Nanobody substitutions at the surface of a bacterial CIA30 family protein

The target is a bacterial protein of the CIA30 family, possibly a single domain of it.

Target sequence: MGGVSRETVALATIDGRRCVRLTGEVSLENNGGFIQMALDLNREGLLDASAYNGLRLLVRGNGEEYNVHLRTPDTVRPWQSYRASFSAPDEWQEVRLPFAEFQPYRLDTPLDVSRLRRLGLVAIGRPFQADLCVAEVSLY

Starting nanobody: QVQLVETGGGLVQPGGSLRLSCTASGFGSIMLYMTWYRQAPGKQRELVAVIGLVTPETNYTDSVRGRFTISRDNTKNMVYLQMNSLKPEDTAVYYCNVSGSRSWGQGTQVTVSS

Here is the predicted structure of the unmutated complex.
Amino acid sequence: MGGVSRETVALATIDGRRCVRLTGEVSLENNGGFIQMALDLNREGLLDASAYNGLRLLVRGNGEEYNVHLRTPDTVRPWQSYRASFSAPDEWQEVRLPFAEFQPYRLDTPLDVSRLRRLGLVAIGRPFQADLCVAEVSLY
Amino acid sequence: QVQLVETGGGLVQPGGSLRLSCTASGFGSIMLYMTWYRQAPGKQRELVAVIGLVTPETNYTDSVRGRFTISRDNTKNMVYLQMNSLKPEDTAVYYCNVSGSRSWGQGTQVTVSS
């Protein structure tokens, strides 16, 4: 079953900071289950981030490693993305991910930061309990 | 930077209704949730309602629960506040905000005649 990983995405307030919280159990059954929260980066089209160096996140987690997946019109298949990882400690921390650190997964087209469509904060790759709070996502 | 434009305010009788709109646009911040705040003369800005943009979860301050409804347009970066059964105590400048952004719009004045 492709949906054996179970997720909850909800608004929360943690230490007085409003955020979106992703929780759930990641399972590798059915060839690599994952859980995520996904964002359209521009509801009226594509986001042109060519004037910026990367993503800035304000996060709090449970000490696990998480991924950011970026999608563009070049990621035509569901499993294609551009990926970078970060660790999320159990205290609020700023994480910076330069666009240059995003690696293409299952495609050869370089990341076109002028045409960003979606961003996923993803728990994937191993069985674990995800608990990730995101208060801010911005460009730097 | 996020740019915020609030519209839809006006003068209304007690018991009346208004619908506020918030358009958010801009560079540099990704929208996780949107909030409505209000500020009456001589008072601090207070939370009114919040809606998640990742998940359509809503919440309200107690004084407006059951009377106000926050909603969003899934095809545009627009969020609405439907205000019913308005009271003189609802008189304020209403502001929207995106994910705790430090940028603010000009707000929209709501006046409930007493």

The site consists mostly of strands: target residues 9 to 11, 17 to 20, 37 to 39, 55 and 134 to 139, bordered by loop residues Leu41, Arg43 and Tyr52. It offers hydrophobic side chains, a few charges and backbone groups available for hydrogen bonding. Numbering is sequential along each chain, without an antibody scheme. All structures and binding effects here are computed, not measured. Each round modifies the template, meaning the best design so far, initially the starting nanobody.

Round 1 puts threonine in place of the binder's Leu32 (CDR1) and valine in place of Ile51 (CDR2). Computed binding goes down sharply, and no reliable pose emerges. Leu32 rests against target Leu39 and the stretch from Val134 to Val137, whereas Ile51 only grazes target Leu11. Shorter, polar threonine may fill the leucine's space poorly, though the two effects are not separated.

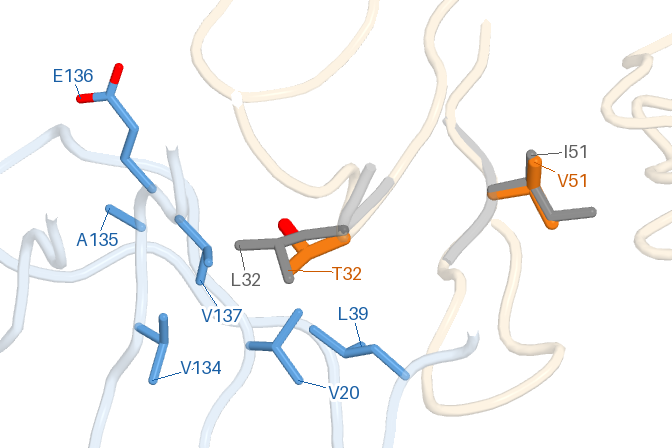
Threonine at 32 and valine at 51, laid onto the template's pose near target Leu39 and Val134 to Val137, with old side chains gray, new ones orange and target residues blue. In every panel, a dashed line is a polar contact in that particular model; some don't hold up in repeat predictions, and the text doesn't count them.

Round 2 has proline in place of Leu32 and glycine in place of Leu53 (CDR2). The modelled interface deteriorates severely, leaving the nanobody's placement uncertain. Proline restricts the backbone and lacks leucine's reach, while glycine could loosen the backbone through which Leu53 hydrogen bonds to target Arg43. Either might be responsible.

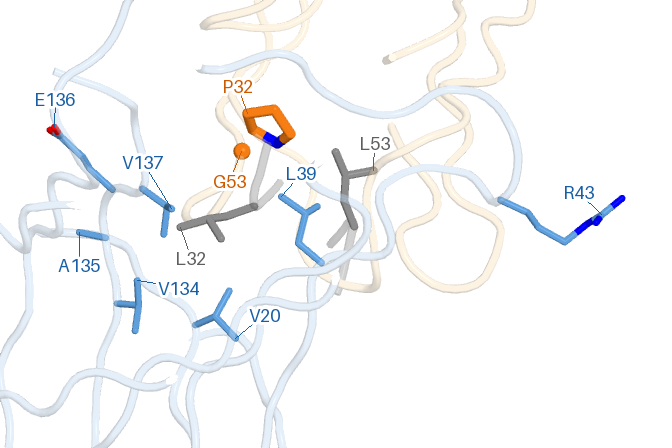
Proline at 32 and glycine at 53, with target Leu39, Arg43 and Val134 to Val137.

With tyrosine in place of Ile30 (CDR1) and tryptophan in place of Leu32, round 3 sends computed binding far down. No dependable complex is predicted. In the template, Ile30 lies against target Leu39, Leu41 and Val137 and forms a backbone-to-backbone hydrogen bond with Val137. Two large rings may crowd the strands too much for that pairing.

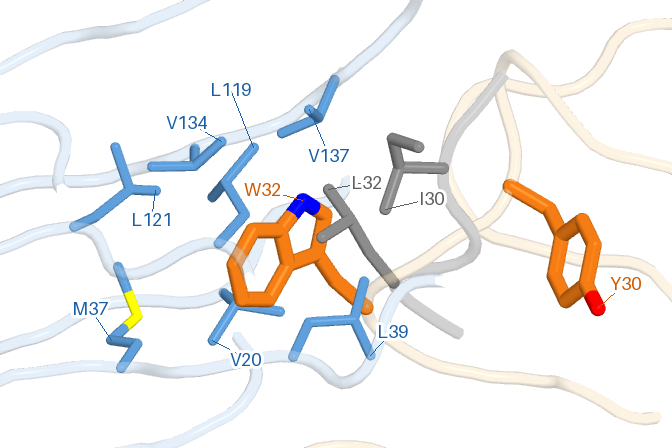
Tyrosine at 30 and tryptophan at 32, with target Met37, Leu39, Val134 and Val137.

Round 4 combines tryptophan in place of Leu32 with aspartate in place of Tyr33 (CDR1), and the modelled interface deteriorates greatly, with no settled pose. Tyr33 covers target Leu11 and Arg18. Aspartate could in principle pair with the arginine, but it gives up the ring's broad surface, and the tryptophan obscures its individual effect.

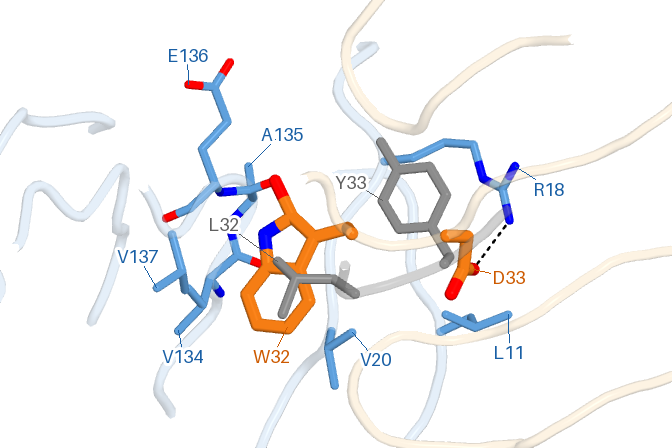
Tryptophan at 32 and aspartate at 33, with target Leu11, Arg18 and Val134 to Val137.

Round 5 brings leucine in place of Ile30, phenylalanine in place of Leu32 and asparagine in place of Tyr33. Computed binding goes down steeply, and the model cannot place the binder with confidence. Three CDR1 side chains that lie against the target change shape together, so none can be singled out.

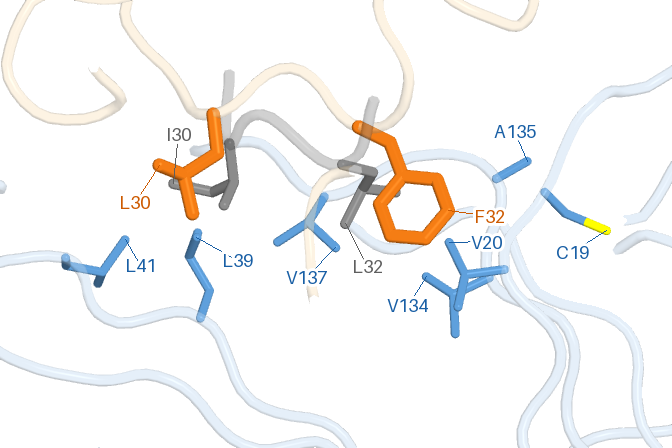
Leucine at 30 and phenylalanine at 32, with target Val20, Leu39, Leu41 and Val137.

In round 6, valine in place of Leu32 accompanies valine in place of Ser99 (CDR3). The modelled interface deteriorates badly and yields no trustworthy pose. Ser99 only brushes target Ala135, so suspicion falls mainly on position 32. Valine is hydrophobic but shorter than leucine and branched closer to the backbone, which hints that shape matters here.

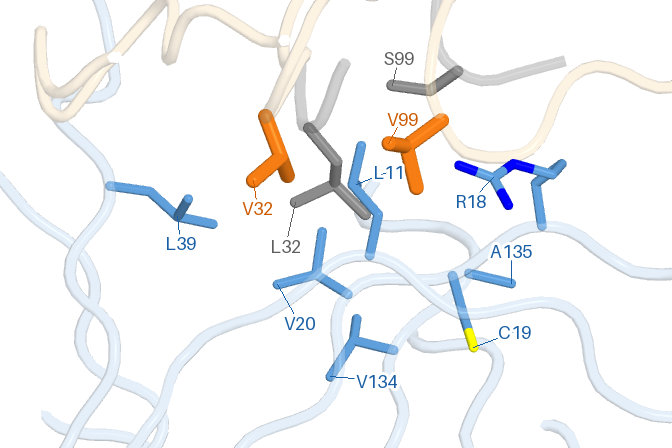
Valine at 32 and 99, with target Val20, Leu39, Val134 and Ala135.

Round 7 tests phenylalanine in place of Tyr33 alone, and computed binding goes up. The ring keeps target Leu11 and Arg18 and adds Cys19, although binder Val54 loses touch with target Leu39. Removing the hydroxyl probably lets the ring settle on this patch without burying a polar group. Phe33 enters the template.

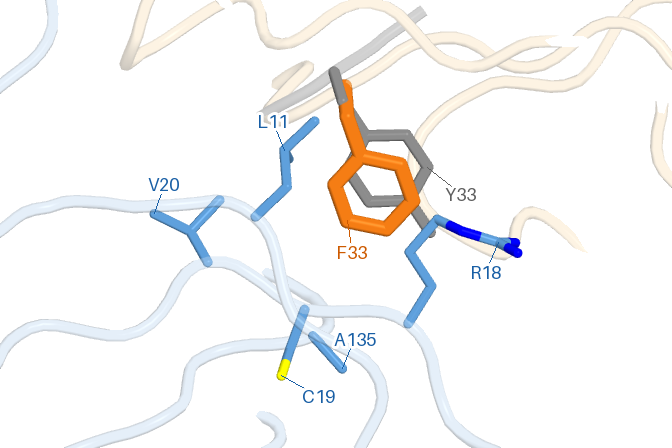
Phenylalanine in place of Tyr33, with target Leu11, Arg18 and Cys19.

Asparagine in place of Pro56 (CDR2), in round 8, leaves computed binding essentially unchanged. Neither residue contacts the target consistently. A few contacts lapse elsewhere, including binder Val54 with target Val20, at no evident cost. The template keeps its proline.

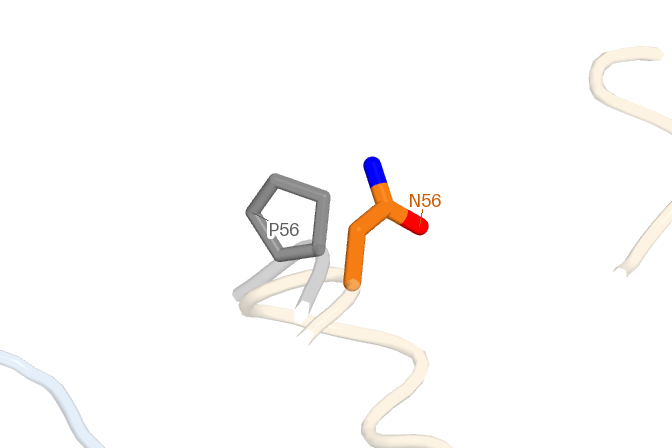
Asparagine in place of Pro56, with no target residue near enough to draw.

Round 9 puts phenylalanine in place of Leu32, and the modelled interface deteriorates drastically. The template's leucine fits against target Val134, Glu136 and Val137, while the variant has no reliable pose. This substitution stands alone, so the loss belongs to position 32. A rigid aromatic ring is probably too bulky for the space.

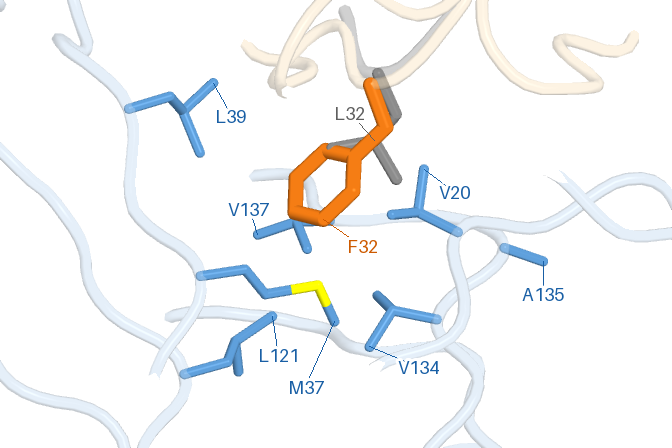
Phenylalanine in place of Leu32, with target Val20, Leu39, Val134 and Val137.

Round 10 introduces asparagine in place of both Thr55 (CDR2) and Gly100 (CDR3). The modelled interface improves. Thr55 leaned on target Val9 and Ala10; Asn55 stays against Val9 and hydrogen bonds to its backbone. Gly100 hardly reached target Glu136, whereas Asn100 hydrogen bonds to the backbone of Arg18 and Ala135. Amides suit exposed strand backbone because they both donate and accept hydrogen bonds. Their separate contributions are unknown, and both are carried forward.

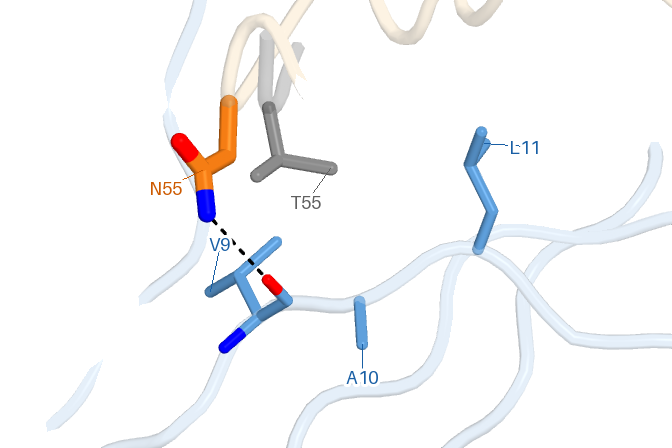
Asparagine in place of Thr55, with target Val9, Ala10 and Leu11.

For round 11, asparagine in place of Gly52 joins isoleucine in place of Val54, both in CDR2, and computed binding goes up. Asn52 rests on target Leu11, which glycine scarcely met. Ile54 retains target Val9 and Met37 and trades Leu39 for Val20. Together the larger side chains seem to fill this hydrophobic surface better, and the pair joins the template.

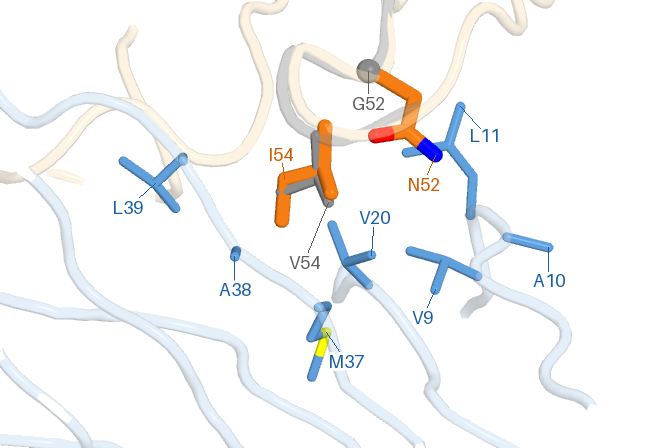
Asparagine at 52 and isoleucine at 54, with target Val9, Leu11, Val20, Met37 and Leu39.

Round 12 uses leucine in place of Ile54 and serine in place of Asn100. Computed binding goes down by a wide margin. Leu54 leaves target Val9 and shifts toward Ala38 and Leu39, keeping Val20 and Met37. Ser100 loses the hydrogen bonds to target Arg18 and Ala135, and framework Asn77 loses one to the target's Arg43 backbone. Altered packing, lost bonds or both could account for the drop.

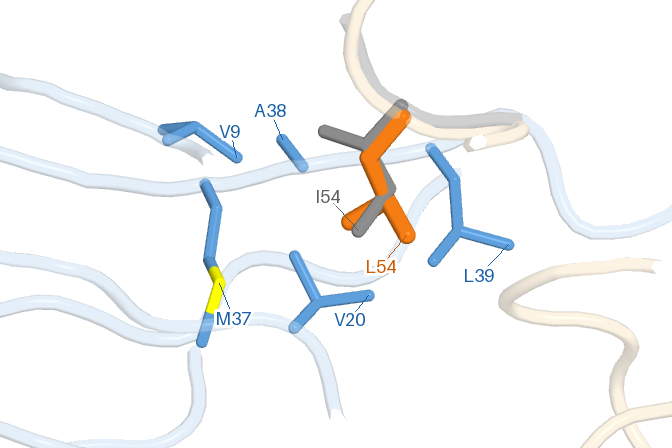
Leucine in place of Ile54, with target Val9, Val20 and Met37 to Leu39.

Glycine in place of Ser29 (CDR1) and tyrosine in place of Val50 (CDR2) make up round 13, where the modelled interface deteriorates sharply. Position 29 is marginal to target Val137 and Ser138 either way. Tyr50 keeps target Leu11 but loses Arg18, and binder Glu57 no longer rests on Leu11. The ring may crowd its neighbours, though glycine could also loosen CDR1.

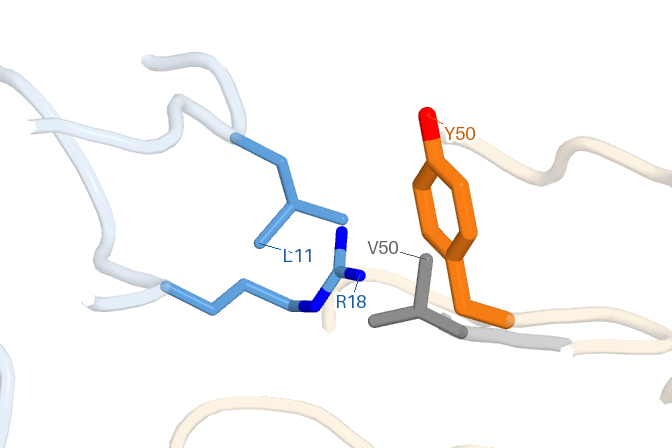
Tyrosine in place of Val50, with target Leu11 and Arg18.

Round 14 places isoleucine in place of Ser29, proline in place of Met31 (CDR1) and asparagine in place of Pro56. Computed binding goes up. Old and new residues alike only skim the target, at Val137 and Ser138 for position 29 and Leu39 for position 31, and position 56 still has no lasting contact. Contacts do not explain the gain. Asn56 was neutral earlier, so a better preorganized CDR1 is one possibility. All three pass into the template.

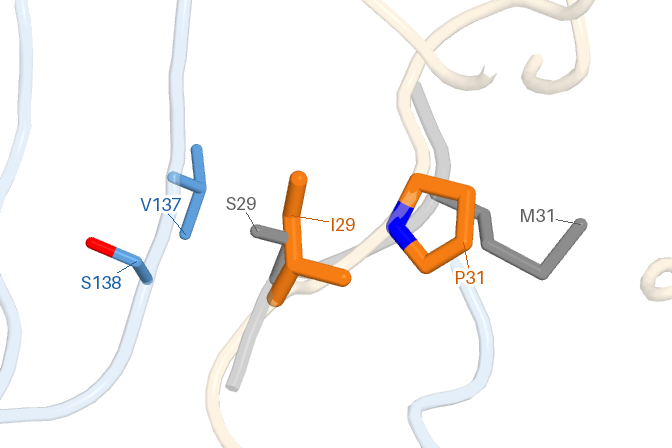
Isoleucine at 29 and proline at 31, with target Val137 and Ser138.

Round 15 restores threonine in place of Asn55 and glycine in place of Asn100, and the modelled interface holds about level. The hydrogen bonds to the backbone of target Val9, Arg18 and Ala135 disappear, though Thr55 rests on Val9. The pair that helped in round 10 thus looks dispensable in this background, perhaps because later substitutions support the pose. The template retains both asparagines.

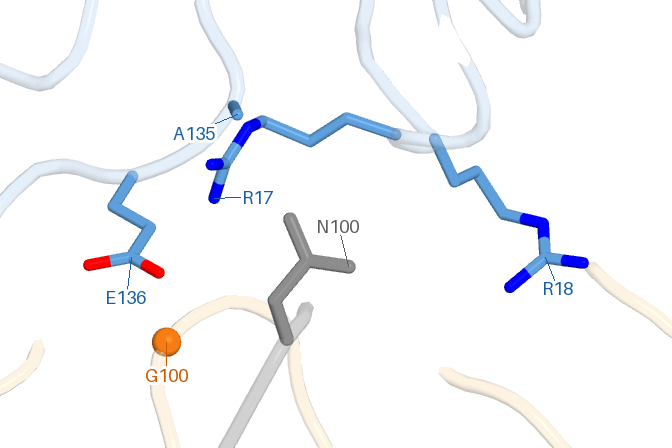
Glycine in place of Asn100, with target Arg17, Arg18, Ala135 and Glu136.

Round 16 has methionine in place of Ile30, tyrosine in place of Phe33 and tryptophan in place of Ile54. Computed binding goes down heavily, with no credible pose. Tyr33 was compatible with a pose in the starting design, so the other two are likelier causes. Tryptophan may overfill the spot Ile54 occupies among target Val9, Val20, Met37 and Leu39, and methionine may disturb the backbone pairing with target Val137.

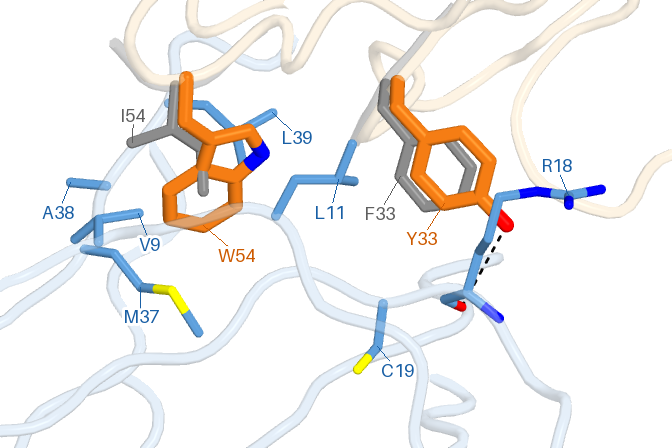
Tyrosine at 33 and tryptophan at 54, with target Val9, Leu11, Arg18, Met37 and Leu39.

In round 17, with tryptophan in place of Phe27 (CDR1) and glutamine in place of Leu32, the modelled interface deteriorates, though not drastically. Either ring at 27 merely grazes target Tyr52. Gln32 keeps target Glu136 and Val137 but loses Val134 and Ala135. Its flexible chain may fit tolerably while its polar tip suits the hydrophobic surface poorly, although its effect is not isolated.

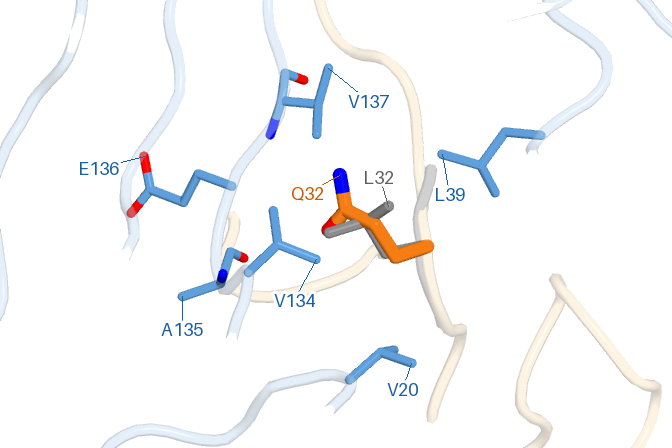
Glutamine in place of Leu32, with target Leu39 and Val134 to Val137.

The best design overall is the template from round 14. It carries Ile29, Pro31, Phe33, Asn52, Ile54, Asn55, Asn56 and Asn100, its computed binding is far above that of the start, and its interface is predicted with confidence.

Final nanobody: QVQLVETGGGLVQPGGSLRLSCTASGFGIIPLFMTWYRQAPGKQRELVAVINLINNETNYTDSVRGRFTISRDNTKNMVYLQMNSLKPEDTAVYYCNVSNSRSWGQGTQVTVSS

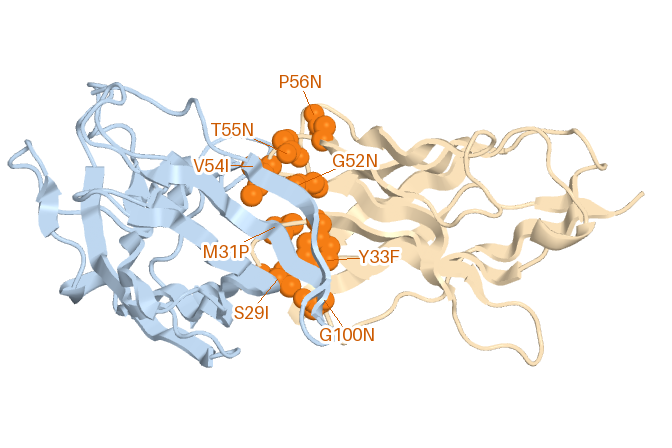
The final complex, with the target pale blue, the binder pale orange and side chains that differ from the start as orange spheres.

The predictions favor a CDR1 that pairs its backbone with the target's, binder Gly28 with Leu139 and Ile30 with Val137, and presents closely fitting hydrophobic side chains. These are isoleucine at 30 against target Leu41, Val137 and Leu139, leucine at 32 along Val134 to Val137, and phenylalanine rather than tyrosine at 33 over Leu11, Arg18 and Cys19. In CDR2 they favor compact Val50 and Asn52 on target Leu11, Ile54 among Val9, Val20, Met37 and Leu39, and Glu57 bonded to the Leu11 backbone. Asparagines at 55 and 100 add hydrogen bonds to target backbone but appear optional, and position 56 accepts proline or asparagine.

Above all, the predictions argue against replacing Leu32: every variant that does so fares worse, and phenylalanine there is enough to lose the pose. Large aromatics at 30, 50 or 54, leucine at 54 and small polar residues at 33 are also best avoided, though that evidence comes only from combined substitutions.